The starting design is an antibody Fv whose heavy chain (HC) and light chain (LC) loops sit against a mostly helical surface of its target, an Hpt domain-containing protein from Rhodobacterales.

Target: MIDWNKVHELREDIGREDFSEVVDLFLEEVELTIAALGNADRSMEHDLHFLKGSASNLGFVAFADLCRQGETAASQGNAGKVNVPEIVGIYRDSKDAFLTDFDLKLAG

Starting design: VH: QVQLVQSGAEVKKPGSSVKVSCKASGYTFIIHAISWVRQAPGQGLEWIGGIIPYYDITNYNAKFQGRVTITVDKSTTTAYMELSSLRSEDTAVYFCARSHGKVKKPGMDVWGQGTTVTVSS VL: DIQMTQSPSSLSASVGDRVTITCKASQSGDINVAWYQQKPGKAPKFLIYANSNLHSGVPDRFSGSGSGTDFTLTISSLQPEDFATYFCQQDKNYILTFGQGTKLEIK

This is the structural model for those sequences.
Amino acid sequence: MIDWNKVHELREDIGREDFSEVVDLFLEEVELTIAALGNADRSMEHDLHFLKGSASNLGFVAFADLCRQGETAASQGNAGKVNVPEIVGIYRDSKDAFLTDFDLKLAG
Amino acid sequence: QVQLVQSGAEVKKPGSSVKVSCKASGYTFIIHAISWVRQAPGQGLEWIGGIIPYYDITNYNAKFQGRVTITVDKSTTTAYMELSSLRSEDTAVYFCARSHGKVKKPGMDVWGQGTTVTVSS
Amino acid sequence: DIQMTQSPSSLSASVGDRVTITCKASQSGDINVAWYQQKPGKAPKFLIYANSNLHSGVPDRFSGSGSGTDFTLTISSLQPEDFATYFCQQDKNYILTFGQGTKLEIK
């Protein structure tokens, strides 16, 4: 669900001082995008492209995979077949796992 | 002071490639998008594409998809735009610009000085 | 992609005049428009973001408004330094498009 090696690499690249602030900002943008996912005035493909990239960089590997599958389906004209509730659910589970283990996995 | 400093003017032959650099300083590089915008002589502004530097999230104008690659080097806080298969209509001033807001917030508040690319045979 | 159509394409005005430049979007929705000023040989200068918010350091004679598909930039009392080309820009769906520009010339 979470690639903690990727999270450690991200923290080293950002710097420990800024890491929590950058992650919080990024999760805020992800949640705004998820809340709007599937709205008629938005591009499902572009939204899932953003979510896939965001998830991959945070090590949310299960979430990233569902976003990738949805992006592919949307790009093929199958946006209506994208399982938005499943994408929201896996994000919520990934966020909960990430926050639960944050201090233990990133100690030091 | 927030600055974007671009590489110097280029003269290129048709069919070749150009890579323009954009060195950023004075702000947190990874959370502001960098866009590339060009302006042909006497013409308006044309968005080429953009990147959120650390997250490697790119979006391109469909007109340039397949010919353009936008990248960053986090260690030097430098963005790059490479345009291939150059044609005479690619003659323009190429600008880099930083997003006003963080991540994907609208507007471009800081611009590079521009890089003139001339494509002629 | 959303096309932005500016009008007029050029405009002659005198110092002290009130000037209005219009930008029309090809689609409606939650569109955020930015406005830029550009002088010859220079990079664009950021004026307005999110339809109506004035960027830091921009004189308050500049204002922006708009909803739906219609957006405007207004200069309430034109100054000599305001003669330039003006562009609108939208960024819906991660794709940026500019209007074609409005050249504001001294009468």
């Amino acid at each position: 669900m979470i690639d903690w090696n990727k999270v450690h690499e991200l923290r080293e690249d950002i710097g420990r001082e800024d890491f929590s602030e950058v992650v919080d900002l990024f999760l805020e943008e992800v949640e705004l995008t998820i809340a709007a996912l599937g709205n008629a005035d938005r591009s499902m493909e572009h939204d899932l492209h953003f979510l896939k990239g965001s998830a991959s960089n945070l090590g949310f590997v299960a979430f990233a995979d569902l976003c990738r599958q949805g992006e592919t389906a949307a790009s093929q004209g199958n946006a209506g077949k994208v399982n938005v509730p499943e994408i929201v659910g896996i994000y919520r589970d990934s966020k909960d796992a990430f926050l639960t283990d944050f201090d233990l996995k990133l100690a030091g | 002071q927030v600055q974007l400093v671009q590489s110097g003017a280029e003269v290129k032959k048709p069919g070749s490639s150009v890579k323009v650099s954009c060195k950023a300083s004075g702000y947190t590089f990874i959370i502001h998008a960098i866009s590339w915008v060009r302006q042909a002589p006497g013409q308006g502004l044309e968005w080429i594409g953009g990147i959120i530097p650390y997250y490697d999230i790119t979006n391109y104008n469909a007109k340039f998809q397949g010919r353009v690659t936008i990248t960053v080097d986090k260690s030097t806080t430098t963005a790059y735009m490479e345009l291939s298969s150059l044609r005479s209509e690619d003659t323009a001033v190429y600008f880099c610009a930083r997003s006003h807001g963080k991540v994907k917030k609208p507007g471009m508040d800081v611009w590079g000085q521009g890089t003139t690319v001339t494509v002629s045979s | 992609d959303i096309q932005m159509t500016q009008s007029p394409s050029s405009l002659s005005a005198s110092v002290g005049d009130r000037v209005t430049i219009t930008c029309k979007a090809s689609q409606s929705g939650d569109i955020n428009v930015a406005w830029y000023q550009q002088k010859p040989g220079k990079a664009p200068k950021f004026l307005i973001y999110a339809n109506s918010n004035l960027h830091s350091g921009v004189p308050d004679r500049f204002s922006g408004s708009g909803s739906g598909t219609d957006f405007t930039l207004t200069i309430s009392s034109l100054q000599p330094e305001d003669f330039a080309t003006y562009f609108c820009q939208q960024d819906k769906n991660y794709i940026l498009t500019f209007g074609q520009g409005t050249k504001l010339e001294i009468k």

HC loops contact hydrophobic target residues, including Ile14, Val22, Leu25 and Phe50, and the acidic Glu29. The third LC loop reaches from Asp41 to Phe50. Binder residues always carry HC or LC, other numbered residues belong to the target, and numbering is sequential along each chain. All structures and binding outcomes are computed predictions, untested by experiment. Each trial mutates the template, the best design so far, and is compared with it.

## Trial 1

This trial puts aspartate in place of HC Thr58, phenylalanine in place of HC Val103 and tyrosine in place of LC Asp30. The threonine backbone hydrogen-bonds to His49, the valine contacts Leu25, Glu29 and Phe50, and LC Asp30 lies near the like-charged Asp41. On this prediction, the mutations would make binding weaker. No reliable complex emerges to show why.

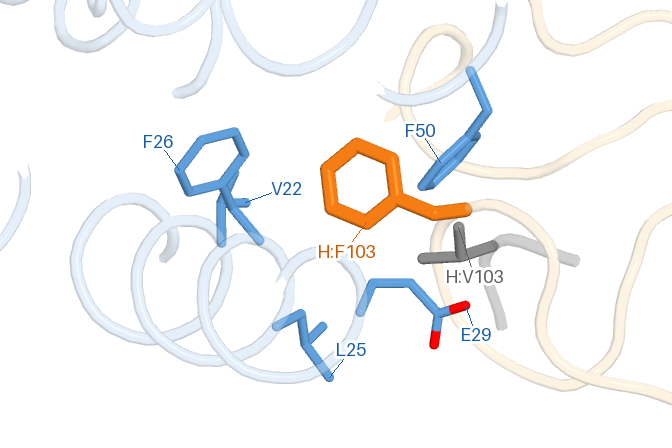
Phenylalanine (orange) in place of HC Val103 (gray), with target Leu25, Glu29 and Phe50 (blue). Each close-up shows one of several predicted models, with close polar atoms joined by dashes; the text counts only contacts that most of the models share.

## Trial 2

Isoleucine goes in place of HC Tyr54, which touches Leu10 and hydrogen-bonds to Asp13, and arginine in place of HC Val103, which meets Leu25, Glu29 and Phe50. The variant is predicted to be far better able to bind the target, and becomes the template.

The isoleucine rests on Val22, while the arginine lies along Glu28 and Glu29, forming a salt bridge with Glu28. HC Tyr55 gains Leu58, although HC Lys104 loses Phe50 and HC Lys105 its bridge to Glu29. A positive charge plausibly suits this acidic patch, but either mutation could drive the gain.

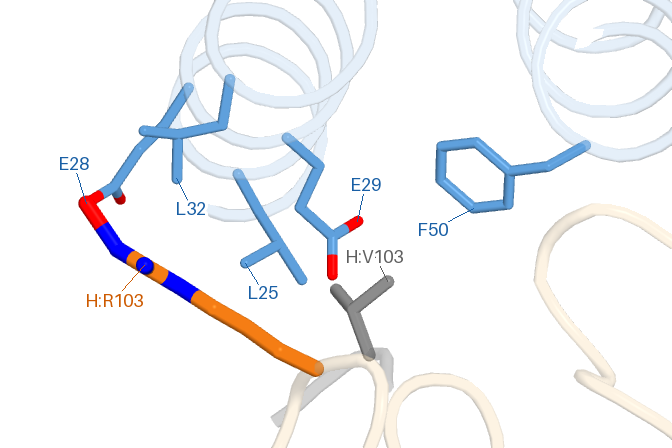
Arginine in place of HC Val103, with target Glu28 and Glu29.

## Trial 3

The mutations are alanine in place of HC Thr58, whose backbone bonds to His49, and tryptophan in place of LC Tyr94, which contacts His46, Asp47 and Phe50 and hydrogen-bonds to Asp47. Think of the pair as a large downgrade to predicted binding. The pose is uncertain, but the bulkier indole may not fit the tyrosine's site.

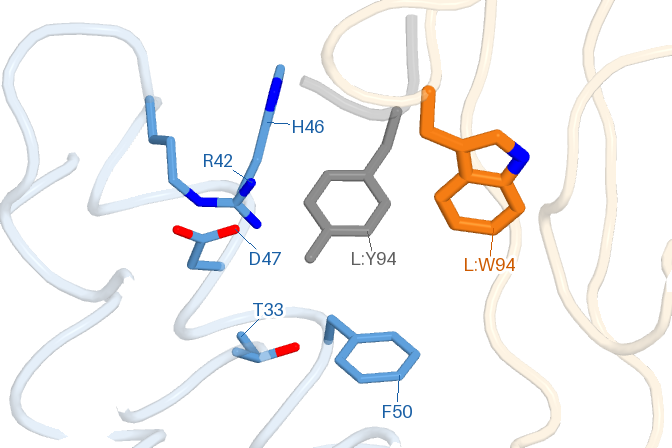
Tryptophan in place of LC Tyr94, with target His46, Asp47 and Phe50.

## Trial 4

Leucine goes in place of both HC Ile54 and HC Ile57, and methionine in place of HC Tyr55. The first isoleucine touches Val22, and the second Phe50, Gly53 and Ser54. The tyrosine lies against Phe26, Phe50, Ser54 and Leu58, hydrogen-bonding to Glu29 and, through its backbone, Asn57. Were the binder to take on these mutations, the expected result would be a large loss of binding. No dependable pose results; flexible methionine may substitute poorly for a flat ring.

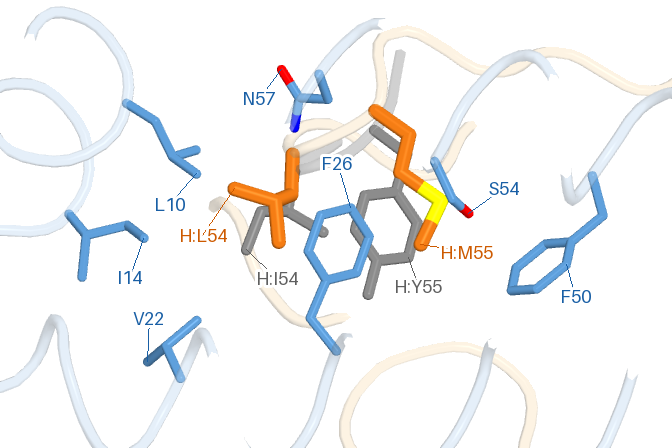
Methionine in place of HC Tyr55 and leucine in place of HC Ile54, with target Val22 and Phe26.

## Trial 5

Methionine in place of HC Tyr55, the ring against Phe26, now comes with arginine in place of HC Lys104, which grazes Glu29. If both are made, the binder is predicted to bind much worse. Its placement is unresolved, though the methionine shared with trial 4 casts suspicion on losing the ring.

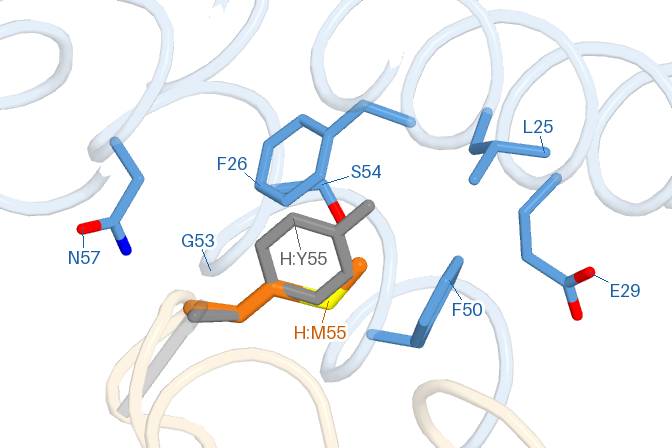
Methionine in place of HC Tyr55, with target Phe26, Phe50 and Ser54.

## Trial 6

This variant has threonine in place of HC Ile57, serine in place of HC Arg103 and asparagine in place of LC Tyr94. The original residues respectively cover Gly53, pair with Glu28 and bond to Asp47. On this prediction, the set would make binding far weaker. No trustworthy complex forms, perhaps because small polar residues give up both packing and charge pairing.

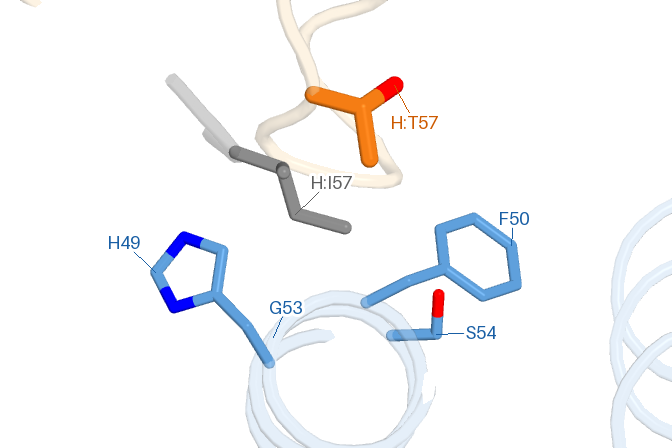
Threonine in place of HC Ile57, with target Phe50, Gly53 and Ser54.

## Trial 7

Lysine goes in place of HC Arg103, the partner of Glu28, and asparagine in place of LC Ile95, which leans on His46. The variant is expected to be much less able to bind the target. Its contacts cannot be assigned. Charge is conserved, so the cost may lie in losing arginine's broader hydrogen-bonding group, the nonpolar contact with His46, or both.

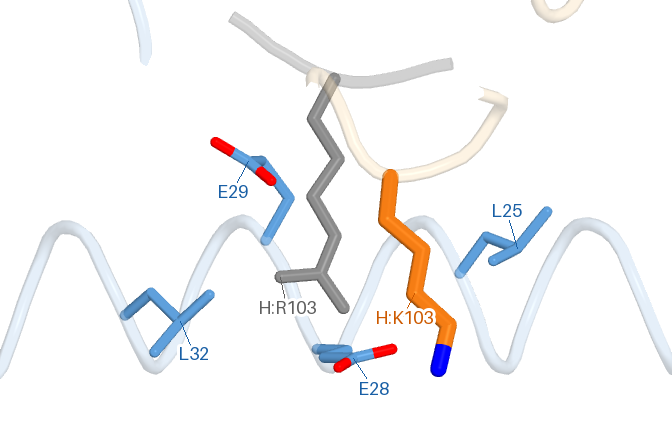
Lysine in place of HC Arg103, with target Glu28 and Glu29.

## Trial 8

This trial combines asparagine in place of HC Ile30, phenylalanine in place of HC Tyr55 and leucine in place of HC Ile57. The first original touches Ile14, and the other two share Phe50 and Ser54. Think of the combination as a steep downgrade to modelled binding. With no credible pose, the cause remains open.

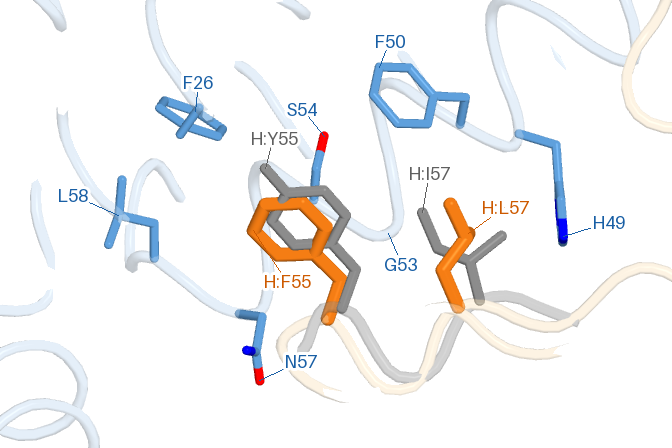
Phenylalanine in place of HC Tyr55 and leucine in place of HC Ile57, with target Phe26 and Phe50.

## Trial 9

Phenylalanine goes in place of HC Ile52, serine in place of HC Thr58 and arginine in place of LC Gly29. The originals respectively contact Phe50, bond to His49 and brush Asp41. Were the binder to adopt all three, the predicted result would be a loss of binding.

Serine keeps the backbone bond, arginine meets Asp41 and HC Ile57 gains His49. However, the phenylalanine finds no stable contact and HC Tyr55 loses Leu58, suggesting disturbed hydrophobic packing.

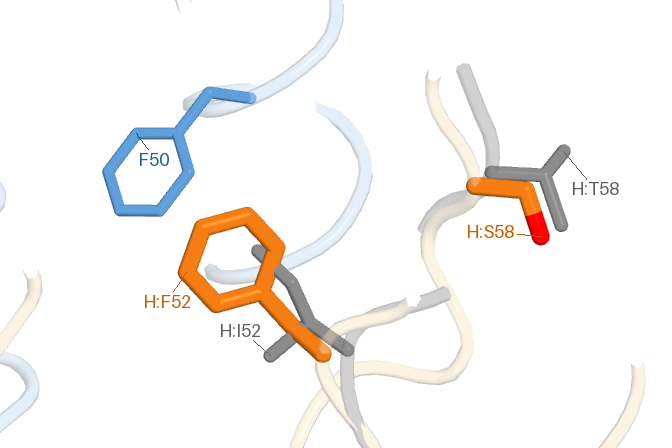
Serine in place of HC Thr58 and phenylalanine in place of HC Ile52, with target Phe50.

## Trial 10

The mutations are valine in place of HC Ile54, which touches Val22, and proline in place of LC Tyr94, which meets His46, Asp47 and Phe50. If they are made, the binder is expected to bind far worse. No firm pose is available, but proline offers neither an aromatic ring nor a hydroxyl and may distort the loop.

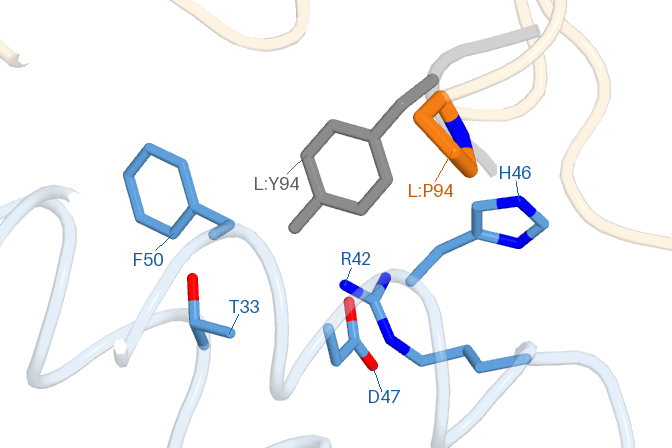
Proline in place of LC Tyr94, overlaid on the template's pose, with target His46, Asp47 and Phe50.

## Trial 11

This variant carries phenylalanine in place of HC Ile57, glutamine in place of LC Gly29 and valine in place of LC Asn93. The isoleucine covers Phe50, Gly53 and Ser54, the glycine skims Asp41, and the asparagine bonds to the Ser43 backbone. On this prediction, binding would be weaker.

The phenylalanine contacts His49 and Phe50 but not Gly53 or Ser54, and HC Ile52 loses Phe50. Glutamine reaches Asp41, while valine only grazes His46. The lost packing and hydrogen bond may both contribute.

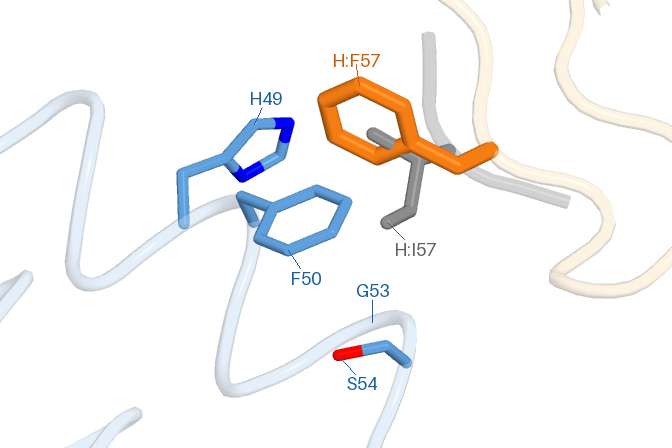
Phenylalanine in place of HC Ile57, with target His49, Phe50 and Gly53.

## Trial 12

Glutamine goes in place of HC Ile30, which rests on Ile14, and proline in place of HC Tyr55, which spans Phe26, Phe50, Ser54 and Leu58. The variant is computed to be less able to bind the target.

Glutamine bonds to the Asp13 backbone, proline touches only Asn57, and HC Ile54 loses Val22. HC Lys74 gains a salt bridge to Asp13 and LC Asn93 a contact with Arg42, apparently too little to replace the lost packing.

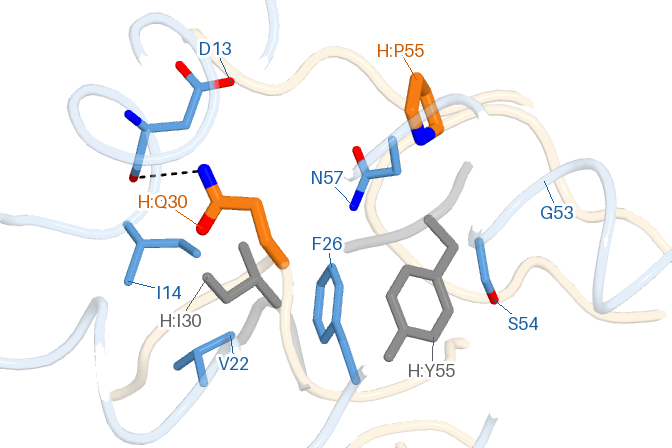
Proline in place of HC Tyr55 and glutamine in place of HC Ile30, with target Asp13, Phe26 and Asn57.

## Trial 13

This trial puts leucine in place of HC Ile31, which scarcely reaches Glu21, and valine in place of HC Ile54, which contacts Val22. Think of the pair as an upgrade to predicted binding; it becomes the template. Leucine settles against Glu21 and valine keeps Val22, so either may improve the fit. The valine's presence here points to proline as the likelier liability in trial 10.

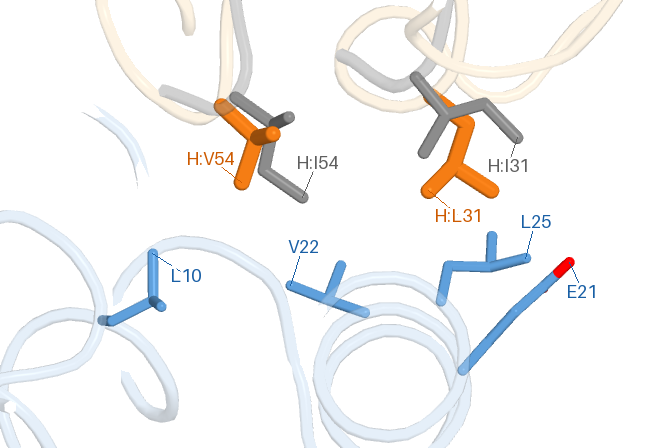
Valine in place of HC Ile54 and leucine in place of HC Ile31, with target Glu21 and Val22.

## Trial 14

Histidine goes in place of HC Tyr55, still against Phe26, Phe50, Ser54 and Leu58, and glutamine in place of LC Asn93, which bonds to Ser43. Were the binder to take on both, the modelled result would be a large loss of binding.

Histidine hydrogen-bonds to Glu29 and Ser54, and glutamine adds a bond to Asp47. Yet histidine misses Leu58, HC Ile57 loses Ser54, LC Tyr94 loses His46, and HC Val54 shifts from Val22 to Phe26. The new bonds may not repay the disrupted packing and the cost of burying polar groups.

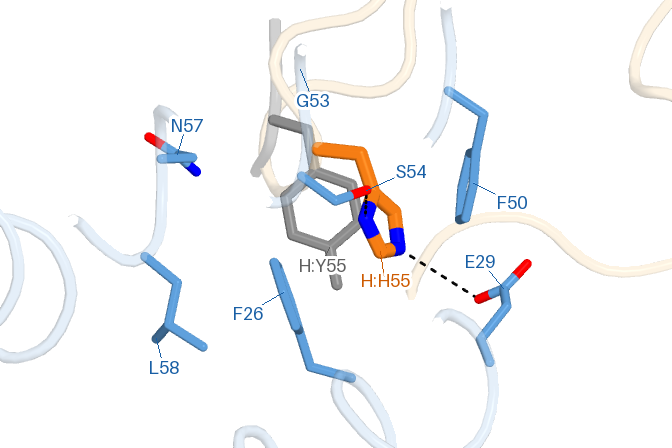
Histidine in place of HC Tyr55, with target Phe26, Glu29 and Ser54.

## Trial 15

The mutations are aspartate in place of HC Lys102, valine in place of HC Arg103 and threonine in place of LC Tyr94. In this template the lysine pairs with Glu21, the arginine pairs with Glu29, and the tyrosine bonds to Asp47. If all are made, the binder is predicted to bind much worse. The complex is unresolved, but removing positive charges and adding a negative one probably suits this acidic helix poorly.

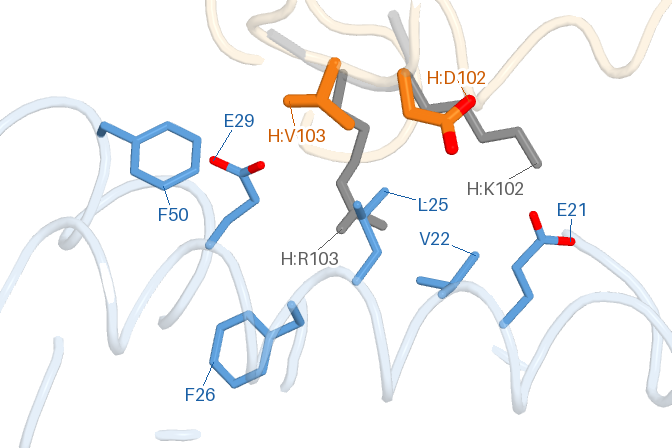
Valine in place of HC Arg103 and aspartate in place of HC Lys102, with target Glu21 and Glu29.

## Trial 16

Isoleucine goes in place of HC Val54, which sits on Val22, and phenylalanine in place of HC Tyr55, which meets Phe26, Phe50, Ser54 and Leu58. On this prediction, the two would make binding far weaker.

The isoleucine contacts Leu10 and Ile14 instead of Val22. The phenylalanine keeps Phe26 and Ser54 and reaches Leu10 but leaves Phe50 and Leu58, while HC Ile57 loses Ser54. This combination may shift the loop unfavorably toward Leu10.

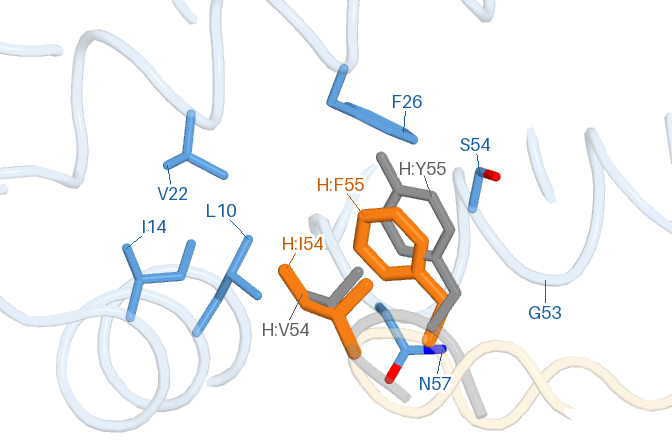
Phenylalanine in place of HC Tyr55 and isoleucine in place of HC Val54, with target Leu10, Val22 and Phe26.

## Trial 17

This variant has isoleucine in place of HC Leu31, phenylalanine in place of HC Tyr55 and valine in place of HC Gly101. The leucine touches Glu21, the tyrosine occupies the site by Phe26, and the glycine has no lasting contact. The variant is predicted to be better able to bind the target, and becomes the template.

Isoleucine keeps Glu21, and both valine and phenylalanine meet Leu25, the ring also retaining Phe26 and Ser54. HC Lys102 moves its salt bridge from Glu21 to Glu28, and HC Arg103 leaves Leu25. Nonpolar cover over Leu25 may explain the gain, though no mutation is isolated. Set beside trials 8 and 16, this suggests that the phenylalanine's effect depends on its neighbors.

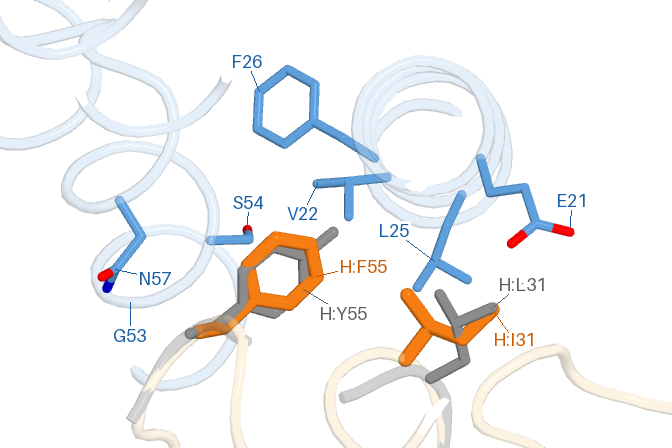
Phenylalanine in place of HC Tyr55 and isoleucine in place of HC Leu31, with target Glu21, Leu25 and Phe26.

## Trial 18

Aspartate goes in place of HC Ile31, proline in place of HC Ile57 and lysine in place of LC Tyr94. The first original touches Glu21, and the others both contact Phe50. Think of the set as a major downgrade to expected binding. No reliable pose emerges; repulsion from Glu21 and lost packing around Phe50 are plausible causes.

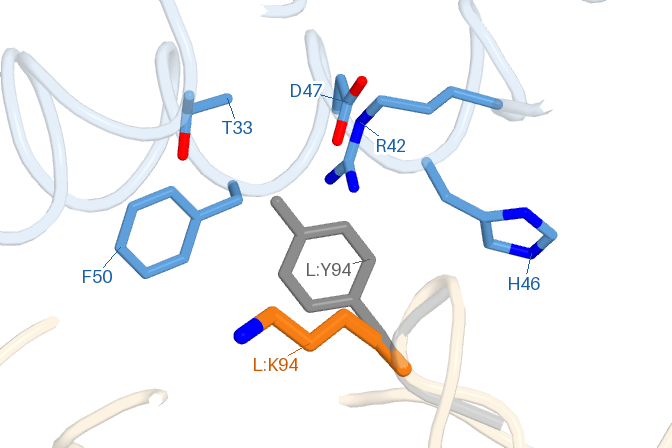
Lysine in place of LC Tyr94, overlaid on the template's pose, with target His46, Asp47 and Phe50.

## Final design and target preferences

The best design comes from trial 17 and has a confidently modelled interface, with predicted binding far better than the start. It carries valine in place of HC Tyr54, phenylalanine in place of HC Tyr55, valine in place of HC Gly101 and arginine in place of HC Val103.

Final design: VH: QVQLVQSGAEVKKPGSSVKVSCKASGYTFIIHAISWVRQAPGQGLEWIGGIIPVFDITNYNAKFQGRVTITVDKSTTTAYMELSSLRSEDTAVYFCARSHVKRKKPGMDVWGQGTTVTVSS VL: DIQMTQSPSSLSASVGDRVTITCKASQSGDINVAWYQQKPGKAPKFLIYANSNLHSGVPDRFSGSGSGTDFTLTISSLQPEDFATYFCQQDKNYILTFGQGTKLEIK

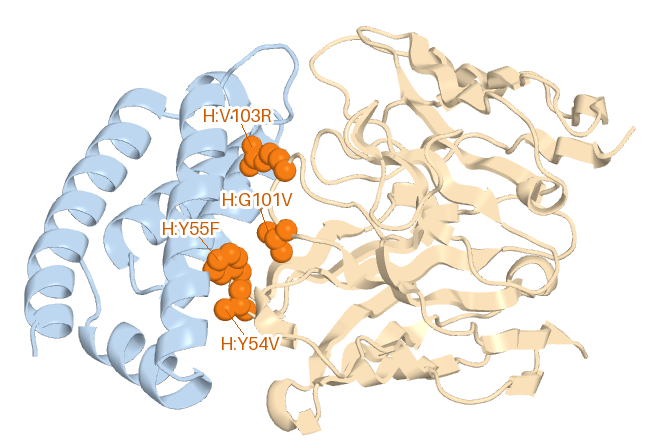
The final complex, with the target pale blue, the binder pale orange and side chains that differ from the start as orange spheres.

The predictions favor a closely fitted hydrophobic center. Branched aliphatic side chains serve at HC Ile52 and HC Ile57 by Phe50, HC Val54 by Val22 and HC Val101 by Leu25, with a six-membered aromatic ring at HC position 55 against Phe26. Beside this center, they favor positive HC Lys102 and HC Arg103 facing Glu28 and Glu29, and hydrogen bonds from LC Asn93 to Ser43 and from the aromatic LC Tyr94 to Asp47.

Because every trial combines mutations, the cautions are inferences. The predictions disfavor replacing LC Tyr94 or HC Ile57, putting methionine, proline or histidine at HC position 55, stripping positive charge from the third HC loop, and trading central packing for extra hydrogen bonds.